Swaps in a nanobody against a DUF1667 protein

An aspartate in a loop of the target faces an unlikely neighbour: another aspartate, on the starting nanobody. The target is a DUF1667 domain-containing protein from Eubacteriales, possibly just one domain of it. Every structure and binding effect here is computed, not measured.

Target sequence: MEKKELICVGCPLGCVVNVELEEGVIKNISGYSCKRGVTYAQKEITNPARIVTSTIKVEGGEKPLVSVKTKQNVPKNSIFQCMDDIRNVVARAPITAGDVLIENVAETGVEVVATKDVGIDVGTST

Starting nanobody: QVQLVESGGGLVQAEGSLRLSCLVSGDTFSKSYAGWYRQAPGKQREFVARITDHGTEIYADSVRGRFTISKDNSKKTLYLQMGSLQPEDTAVYYCRLSSSLDYWGQGTQVTVSS

The predicted pose of the binder on its target:
């Protein structure tokens, strides 16, 4: 039996939610005041790492943004820093799908790659 | 062995320009991601710009529109054209080559006076 304490951020009450686990399976959730506390606890426990998908700003492209993803899962506690790193760079077109746009996002050793091509904006400028 | 030699640094007045060069010895240059980082006194090294093996340019938002990265595979040289320089750009600038291994240059000092 493993026990974890979480602070729910789903409402202004900030309830302490207690989660009991057996072999990685949630057996009990208590201490919550609303449904949001249960949902929060389930998400926090069941997916501690994930692929991050987002967009990176594109300069000179036929589109102003390019879809990106992390190449591997990143720890959930690194996701805010991943989004901050992604927000603080700009890529210049052309962009080829698979291009590594960030090499070590949030110091995780994980690469952020473009998932689509974005061509140069040749139809509207000189 | 792969060696990286930076040049082009120096003292320049605000709103001035400099072009940094990084000459790469060895034959991995064209297949590598190449980039520039900088470190100001008392600060952590920060990303400035990178160019991919496909030629895609990525910039830190803080240098957007002021700096331009490029490379010449035939000369095995990475460039950073820096314009509209401000005192906040004062730092040691390092080139980096990344493939199977990471390679760093020794750095070149850029000082921007007001």

Numbering runs sequentially along each chain and follows no antibody scheme. At the start, the binder's CDR2 region lies along a target strand, pairing backbone to backbone with the target's Val90 and Arg92. It also reaches the following loop, which holds that aspartate, Asp99, along with Val100, Leu101 and Glu103. Each trial alters the binder and is compared with the best design so far.

Trial 1. Predicted gain, loss or no change from tyrosine 33 to phenylalanine? Result: Essentially no change. This CDR1 side chain rests against the target's Val100 with or without its hydroxyl, which suggests that the hydroxyl adds little here. The starting design stays.

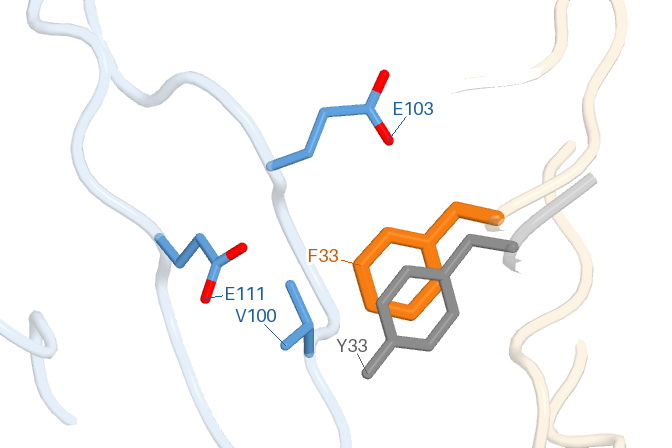
Tyrosine 33 to phenylalanine near the target's Val100 and Glu103, with the old side chain in gray, the new one in orange and target residues in blue. Only one of the repeated predictions is pictured each time, with dashes for its possible hydrogen bonds; the text follows the consensus of the predictions, so the two can differ.

Trial 2. Which direction does predicted binding move with isoleucine 58 to glutamate plus serine 98 to asparagine? Result: Steeply downward, and both swaps are dropped. The binder's Ile58, in CDR2, sits against the target's Val89, Ala91 and Leu101, while its Ser98, in CDR3, only grazes the target's Glu103. The variant has no reliable pose. Burying a charge in a hydrophobic patch is a likely cause, but the swaps come together, so neither can be singled out.

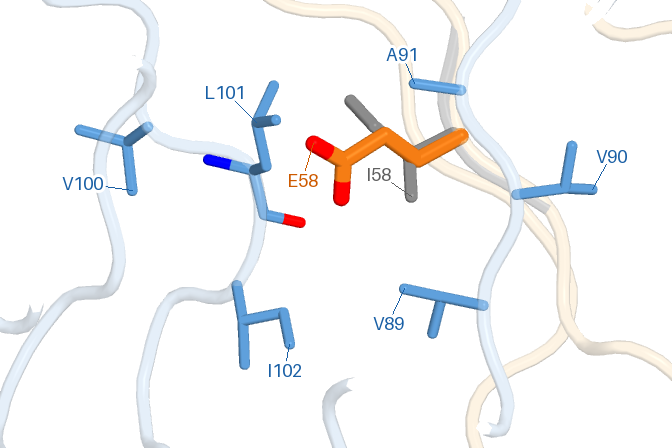
Isoleucine 58 to glutamate, laid onto the earlier design's pose, near the target's Val89, Ala91 and Leu101.

Trial 3. Is the tyrosine 59 to lysine variant predicted to strengthen or weaken binding? Result: Predicted to weaken it, so tyrosine stays. This CDR2 position keeps its backbone hydrogen bond to the target's Val90, and lysine adds a salt bridge to the target's Glu59. The contacts therefore do not explain the loss.

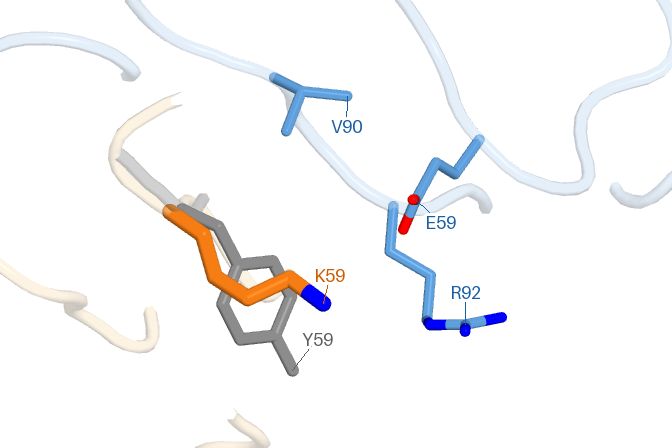
Tyrosine 59 to lysine beside the target's Glu59, Val90 and Arg92.

Trial 4. Good or bad for modelled binding: arginine 96 to lysine? Result: Good, and Lys96 joins the best design so far. Both side chains form a salt bridge from CDR3 to the target's Glu103. Lysine's more compact charged group may fit better, though the contacts show no difference.

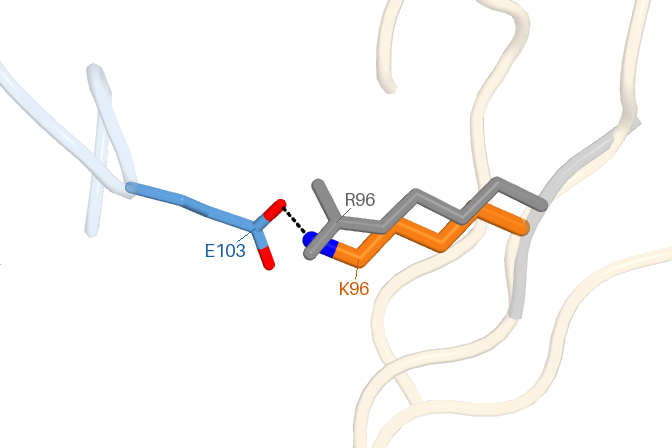
Arginine 96 to lysine beside the target's Glu103.

Trial 5. Gain, loss or no change in predicted binding from tyrosine 33 to methionine? Result: Gain, and Met33 is carried forward. In the best design so far, tyrosine leans on the target's Val100 and hydrogen-bonds to its backbone. Methionine gives up that bond but lies against both Val100 and Glu103. The binder's Thr52 gains a hydrogen bond to the target's Asp99, and its His54 settles against that residue, although its Asp102 comes near the like-charged target Glu103. A flexible side chain may let the surfaces close better than either aromatic ring does.

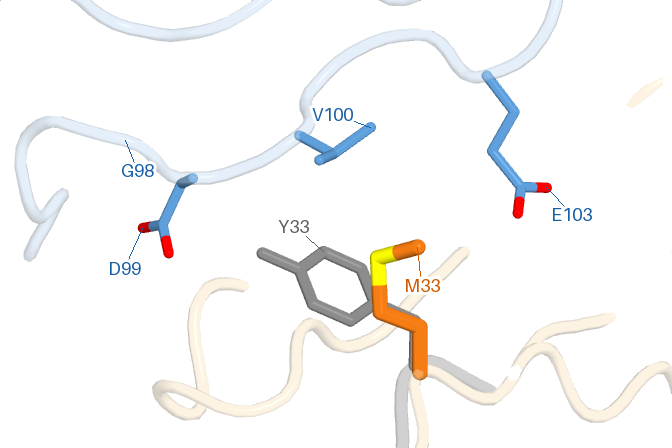
Tyrosine 33 to methionine near the target's Asp99, Val100 and Glu103.

Trial 6. Which way does computed binding move with tyrosine 59 to arginine? Result: Downward, so the swap is discarded. Like lysine, arginine keeps the backbone bond to the target's Val90 and forms a salt bridge with the target's Glu59. It also approaches the target's positive Arg92, while the binder's Thr52 loses hold of Asp99 and its His54 leaves the target's Thr96. With both positive residues faring worse, an exposed salt bridge seems a poor trade for the tyrosine ring.

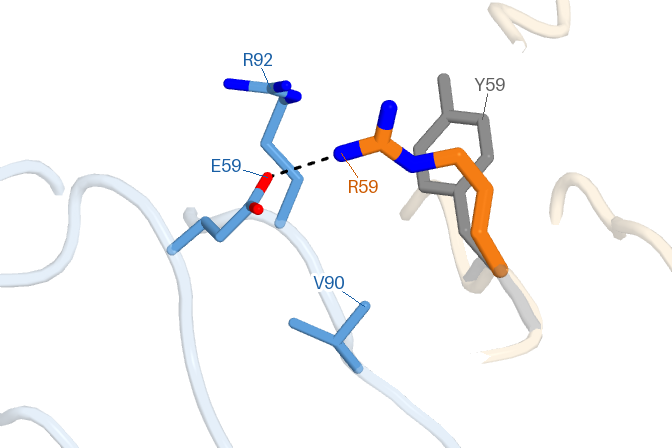
Tyrosine 59 to arginine beside the target's Glu59, Val90 and Arg92.

Trial 7. Is arginine 50 to lysine predicted to strengthen or weaken binding? Result: Neither; predicted binding stays about the same, and arginine remains. Either CDR2 side chain forms a salt bridge with the target's Glu103. The hydrogen bond to the target backbone shifts from Leu101 to Val100, lysine rests against Leu101, and the binder's Tyr37 loses its bond to Glu103. Keeping the positive charge is probably what makes the exchange tolerable.

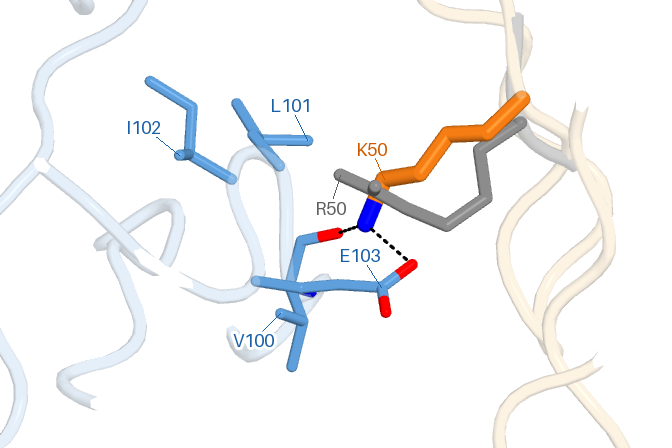
Arginine 50 to lysine near the target's Val100, Leu101 and Glu103.

Trial 8. Good or bad for predicted binding: threonine 56 to tyrosine? Result: Very bad, and threonine is kept. This small CDR2 residue tucks against the target's Ile95 and hydrogen-bonds to Asp99 and the backbone of Pro94. With tyrosine, no dependable pose emerges. The ring is probably too large for the niche, and its hydroxyl too far out to replace those bonds.

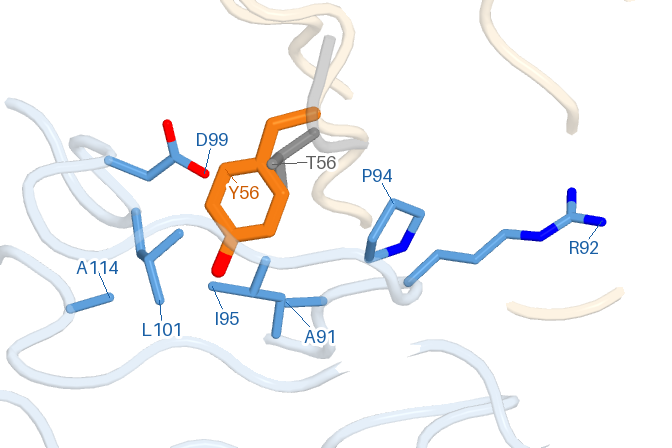
Threonine 56 to tyrosine, laid onto the earlier design's pose, near the target's Pro94, Ile95 and Asp99.

Trial 9. Predicted gain, loss or no change from lysine 96 to aspartate? Result: A large loss, so lysine stays. The swap puts a negative charge where lysine pairs with the target's Glu103, and the binder can no longer be placed with confidence. Attraction has presumably turned into repulsion.

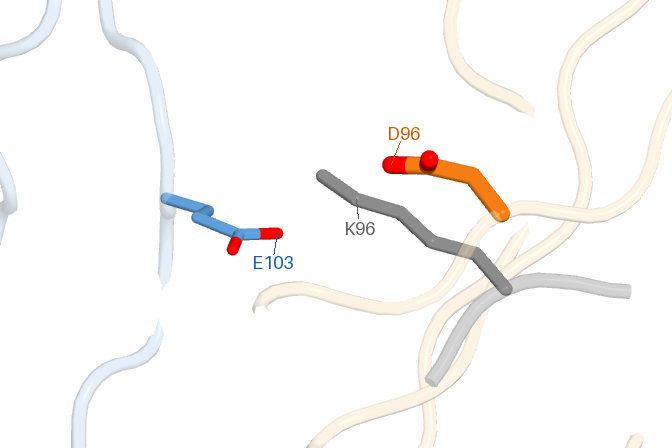
Lysine 96 to aspartate beside the target's Glu103.

Trial 10. Which direction does modelled binding move with histidine 54 to lysine? Result: Nowhere; it stays roughly flat, and histidine is retained. Both CDR2 side chains lie against the target's Thr96 and Asp99. Lysine loses histidine's hydrogen bond to Asp99 and forms no salt bridge. That bond may be dispensable, or the nearby positive charge may compensate.

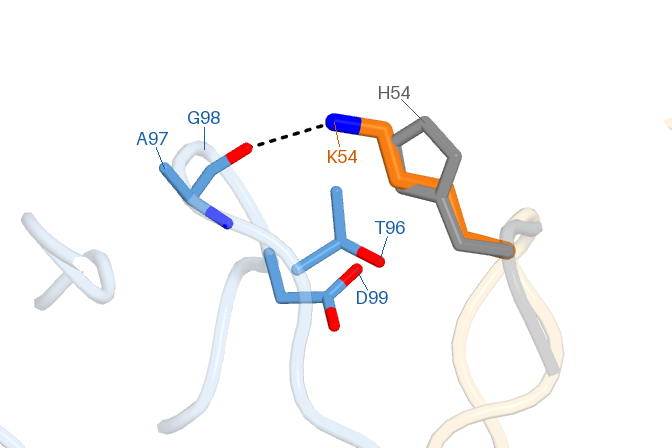
Histidine 54 to lysine near the target's Thr96 and Asp99.

Trial 11. Is the serine 98 to histidine variant predicted to bind more strongly or more weakly? Result: More weakly, so it is set aside. In the best design so far, this serine hydrogen-bonds to the target's Glu103. Histidine bonds to the target's Glu111 instead, and the binder's Thr52 loses its bond to Asp99. The larger side chain may nudge the binder off its more useful partners.

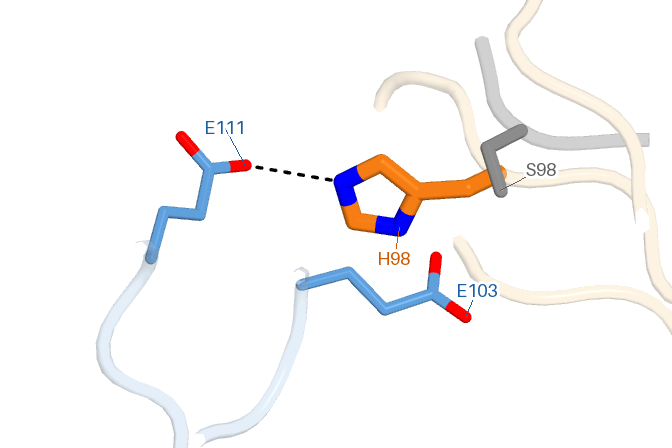
Serine 98 to histidine near the target's Glu103 and Glu111.

Trial 12. Good or bad for computed binding: isoleucine 58 to alanine? Result: Very bad, and isoleucine stays. Isoleucine presses against the target's Ala91 and Leu101, whereas alanine only brushes them and the nearby Val89 and Val90. The binder's Thr56 moves against the target's Asp99, but its Thr52 loses the bond there and its His54 leaves the target's Thr96. A methyl group probably leaves this hydrophobic patch underfilled.

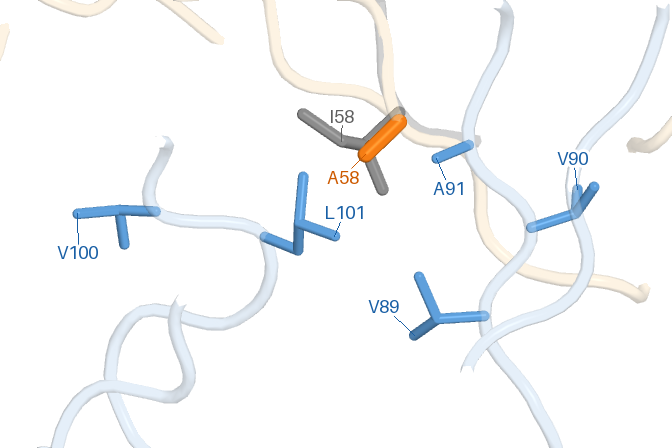
Isoleucine 58 to alanine near the target's Val89, Val90, Ala91 and Leu101.

Trial 13. Gain, loss or no change in expected binding from threonine 52 to isoleucine? Result: A heavy loss, and the swap is dropped. This CDR2 threonine sits against the target's Asp99 and hydrogen-bonds to it. Isoleucine is similarly branched but larger and has no hydroxyl, and it yields no trustworthy pose. It likely leaves the carboxylate covered without a bonding partner at that spot.

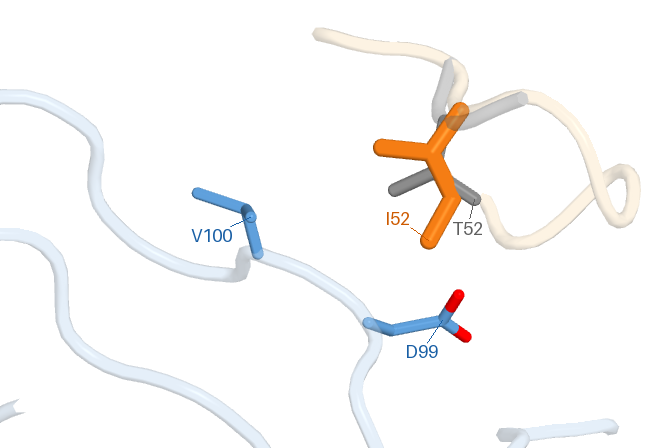
Threonine 52 to isoleucine, laid onto the earlier design's pose, near the target's Asp99 and Val100.

Trial 14. Which way does predicted binding move with arginine 50 to leucine? Result: Sharply downward, so arginine remains. Leucine can supply neither the salt bridge to the target's Glu103 nor the hydrogen bond to the backbone of Leu101, and the pose becomes uncertain. Since lysine is tolerated, the position appears to need a long, positive hydrogen-bond donor.

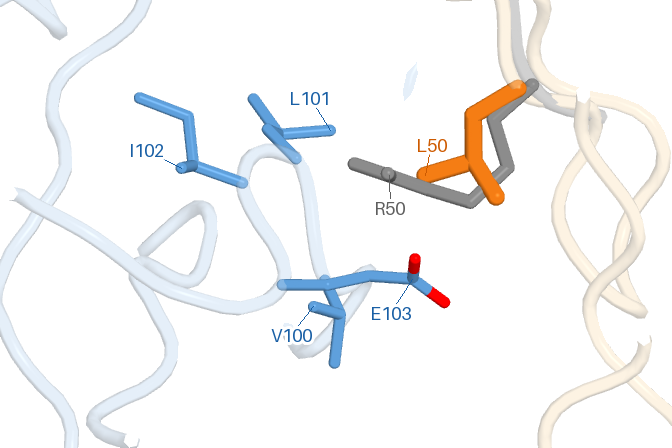
Arginine 50 to leucine near the target's Val100, Leu101 and Glu103.

Trial 15. Is threonine 52 to phenylalanine predicted to strengthen or weaken binding? Result: Predicted to weaken it greatly, so threonine stays. The ring cannot make threonine's hydrogen bond to the target's Asp99, and no convincing complex is found. As with isoleucine, the missing hydroxyl and added bulk could both be responsible.

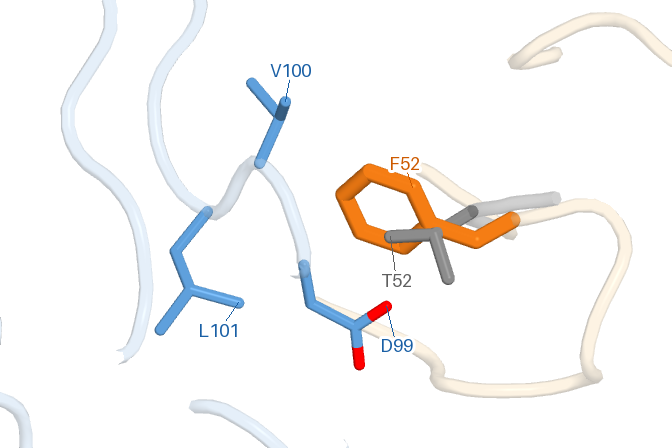
Threonine 52 to phenylalanine, laid onto the earlier design's pose, near the target's Asp99, Val100 and Leu101.

Trial 16. Good or bad for modelled binding: lysine 96 to glutamine? Result: Very bad, and lysine is kept. Glutamine can donate hydrogen bonds but cannot form a salt bridge with the target's Glu103, and the variant has no reliable placement. Alongside the aspartate result, this suggests that avoiding repulsion is not enough and the positive charge itself matters.

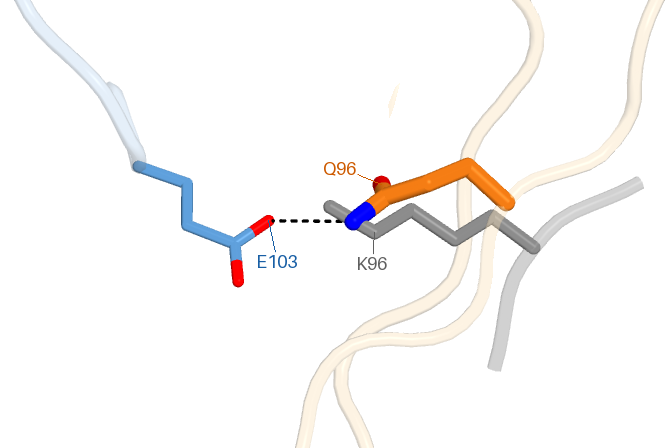
Lysine 96 to glutamine beside the target's Glu103.

Trial 17. Predicted gain, loss or no change from threonine 52 to aspartate? Result: A large loss, and the swap is discarded. Aspartate is close to threonine in size, but it replaces the hydroxyl bonded to the target's Asp99 with a like charge, and the pose is again uncertain. All three replacements lack that hydroxyl, which points to it as the feature that counts.

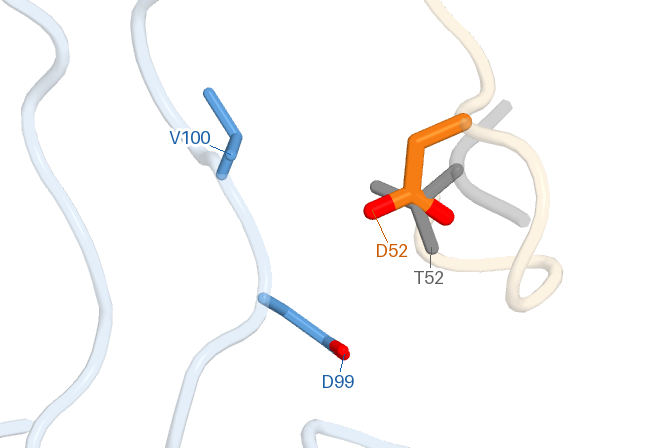
Threonine 52 to aspartate near the target's Asp99 and Val100.

Trial 18. Which direction does predicted binding move with arginine 50 to lysine plus isoleucine 58 to valine? Result: Upward, and both swaps are carried forward. Lysine keeps the salt bridge to the target's Glu103 and moves the backbone hydrogen bond from Leu101 to Val100. Valine keeps contact with the target's Ala91 and Leu101 and adds Val89. The binder's Tyr37 loses its bond to Glu103, and its Thr56 slips off the target's Ile95. Lysine alone is neutral in trial 7, so valine appears to contribute, though it may need lysine beside it.

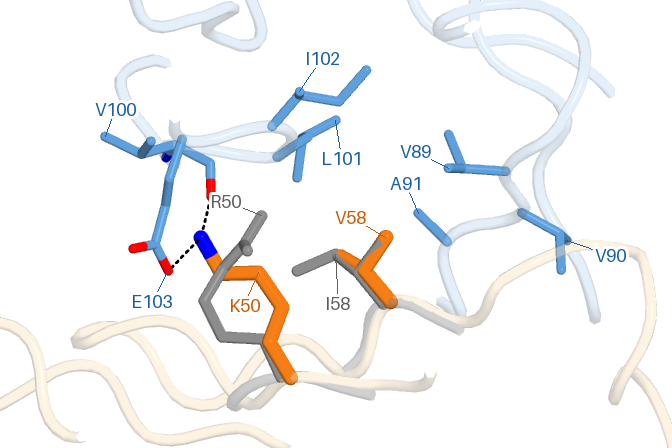
Arginine 50 to lysine and isoleucine 58 to valine near the target's Val89, Ala91, Val100, Leu101 and Glu103.

The best design overall comes from trial 18 and differs from the start at Met33, Lys50, Val58 and Lys96. It is predicted to bind far better than the starting nanobody, with a confidently modelled interface.

Final nanobody: QVQLVESGGGLVQAEGSLRLSCLVSGDTFSKSMAGWYRQAPGKQREFVAKITDHGTEVYADSVRGRFTISKDNSKKTLYLQMGSLQPEDTAVYYCKLSSSLDYWGQGTQVTVSS

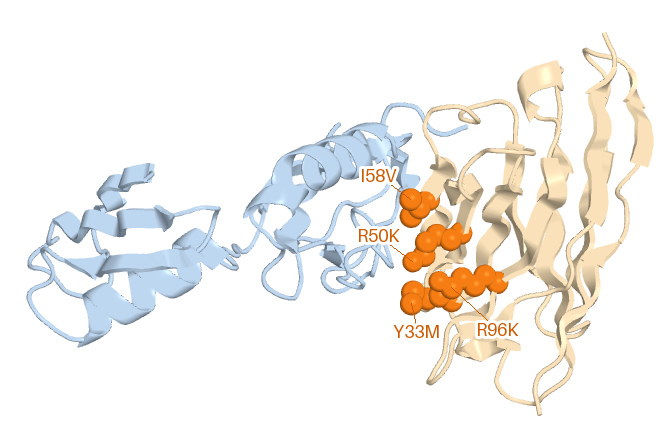
The whole final complex, with the target in pale blue, the binder in pale orange and the side chains that differ from the start as orange spheres.

What does this target want from a binder? Facing its Glu103, the predictions favor positive side chains at binder positions 50 and 96, with lysine ahead of arginine at 96, and serine over histidine at 98. Facing its Asp99, they favor small hydroxyl-bearing threonines at binder positions 52 and 56, while 54 accepts histidine or lysine.

For the target's hydrophobic patch of Val89, Ala91 and Leu101, they favor a branched nonpolar residue at binder position 58: isoleucine or, together with Lys50, valine. Against the target's Val100, flexible methionine at binder position 33 is preferred to an aromatic ring. The backbone pairing of binder positions 57 and 59 with the target strand persists in the final design, with tyrosine favored at 59.

The predictions argue against removing the positive charge at binder position 50 or 96, putting a nonpolar or acidic residue at 52, crowding 56, or trimming 58 to alanine. They also disfavor lysine or arginine at 59, where a new salt bridge still leaves predicted binding weaker.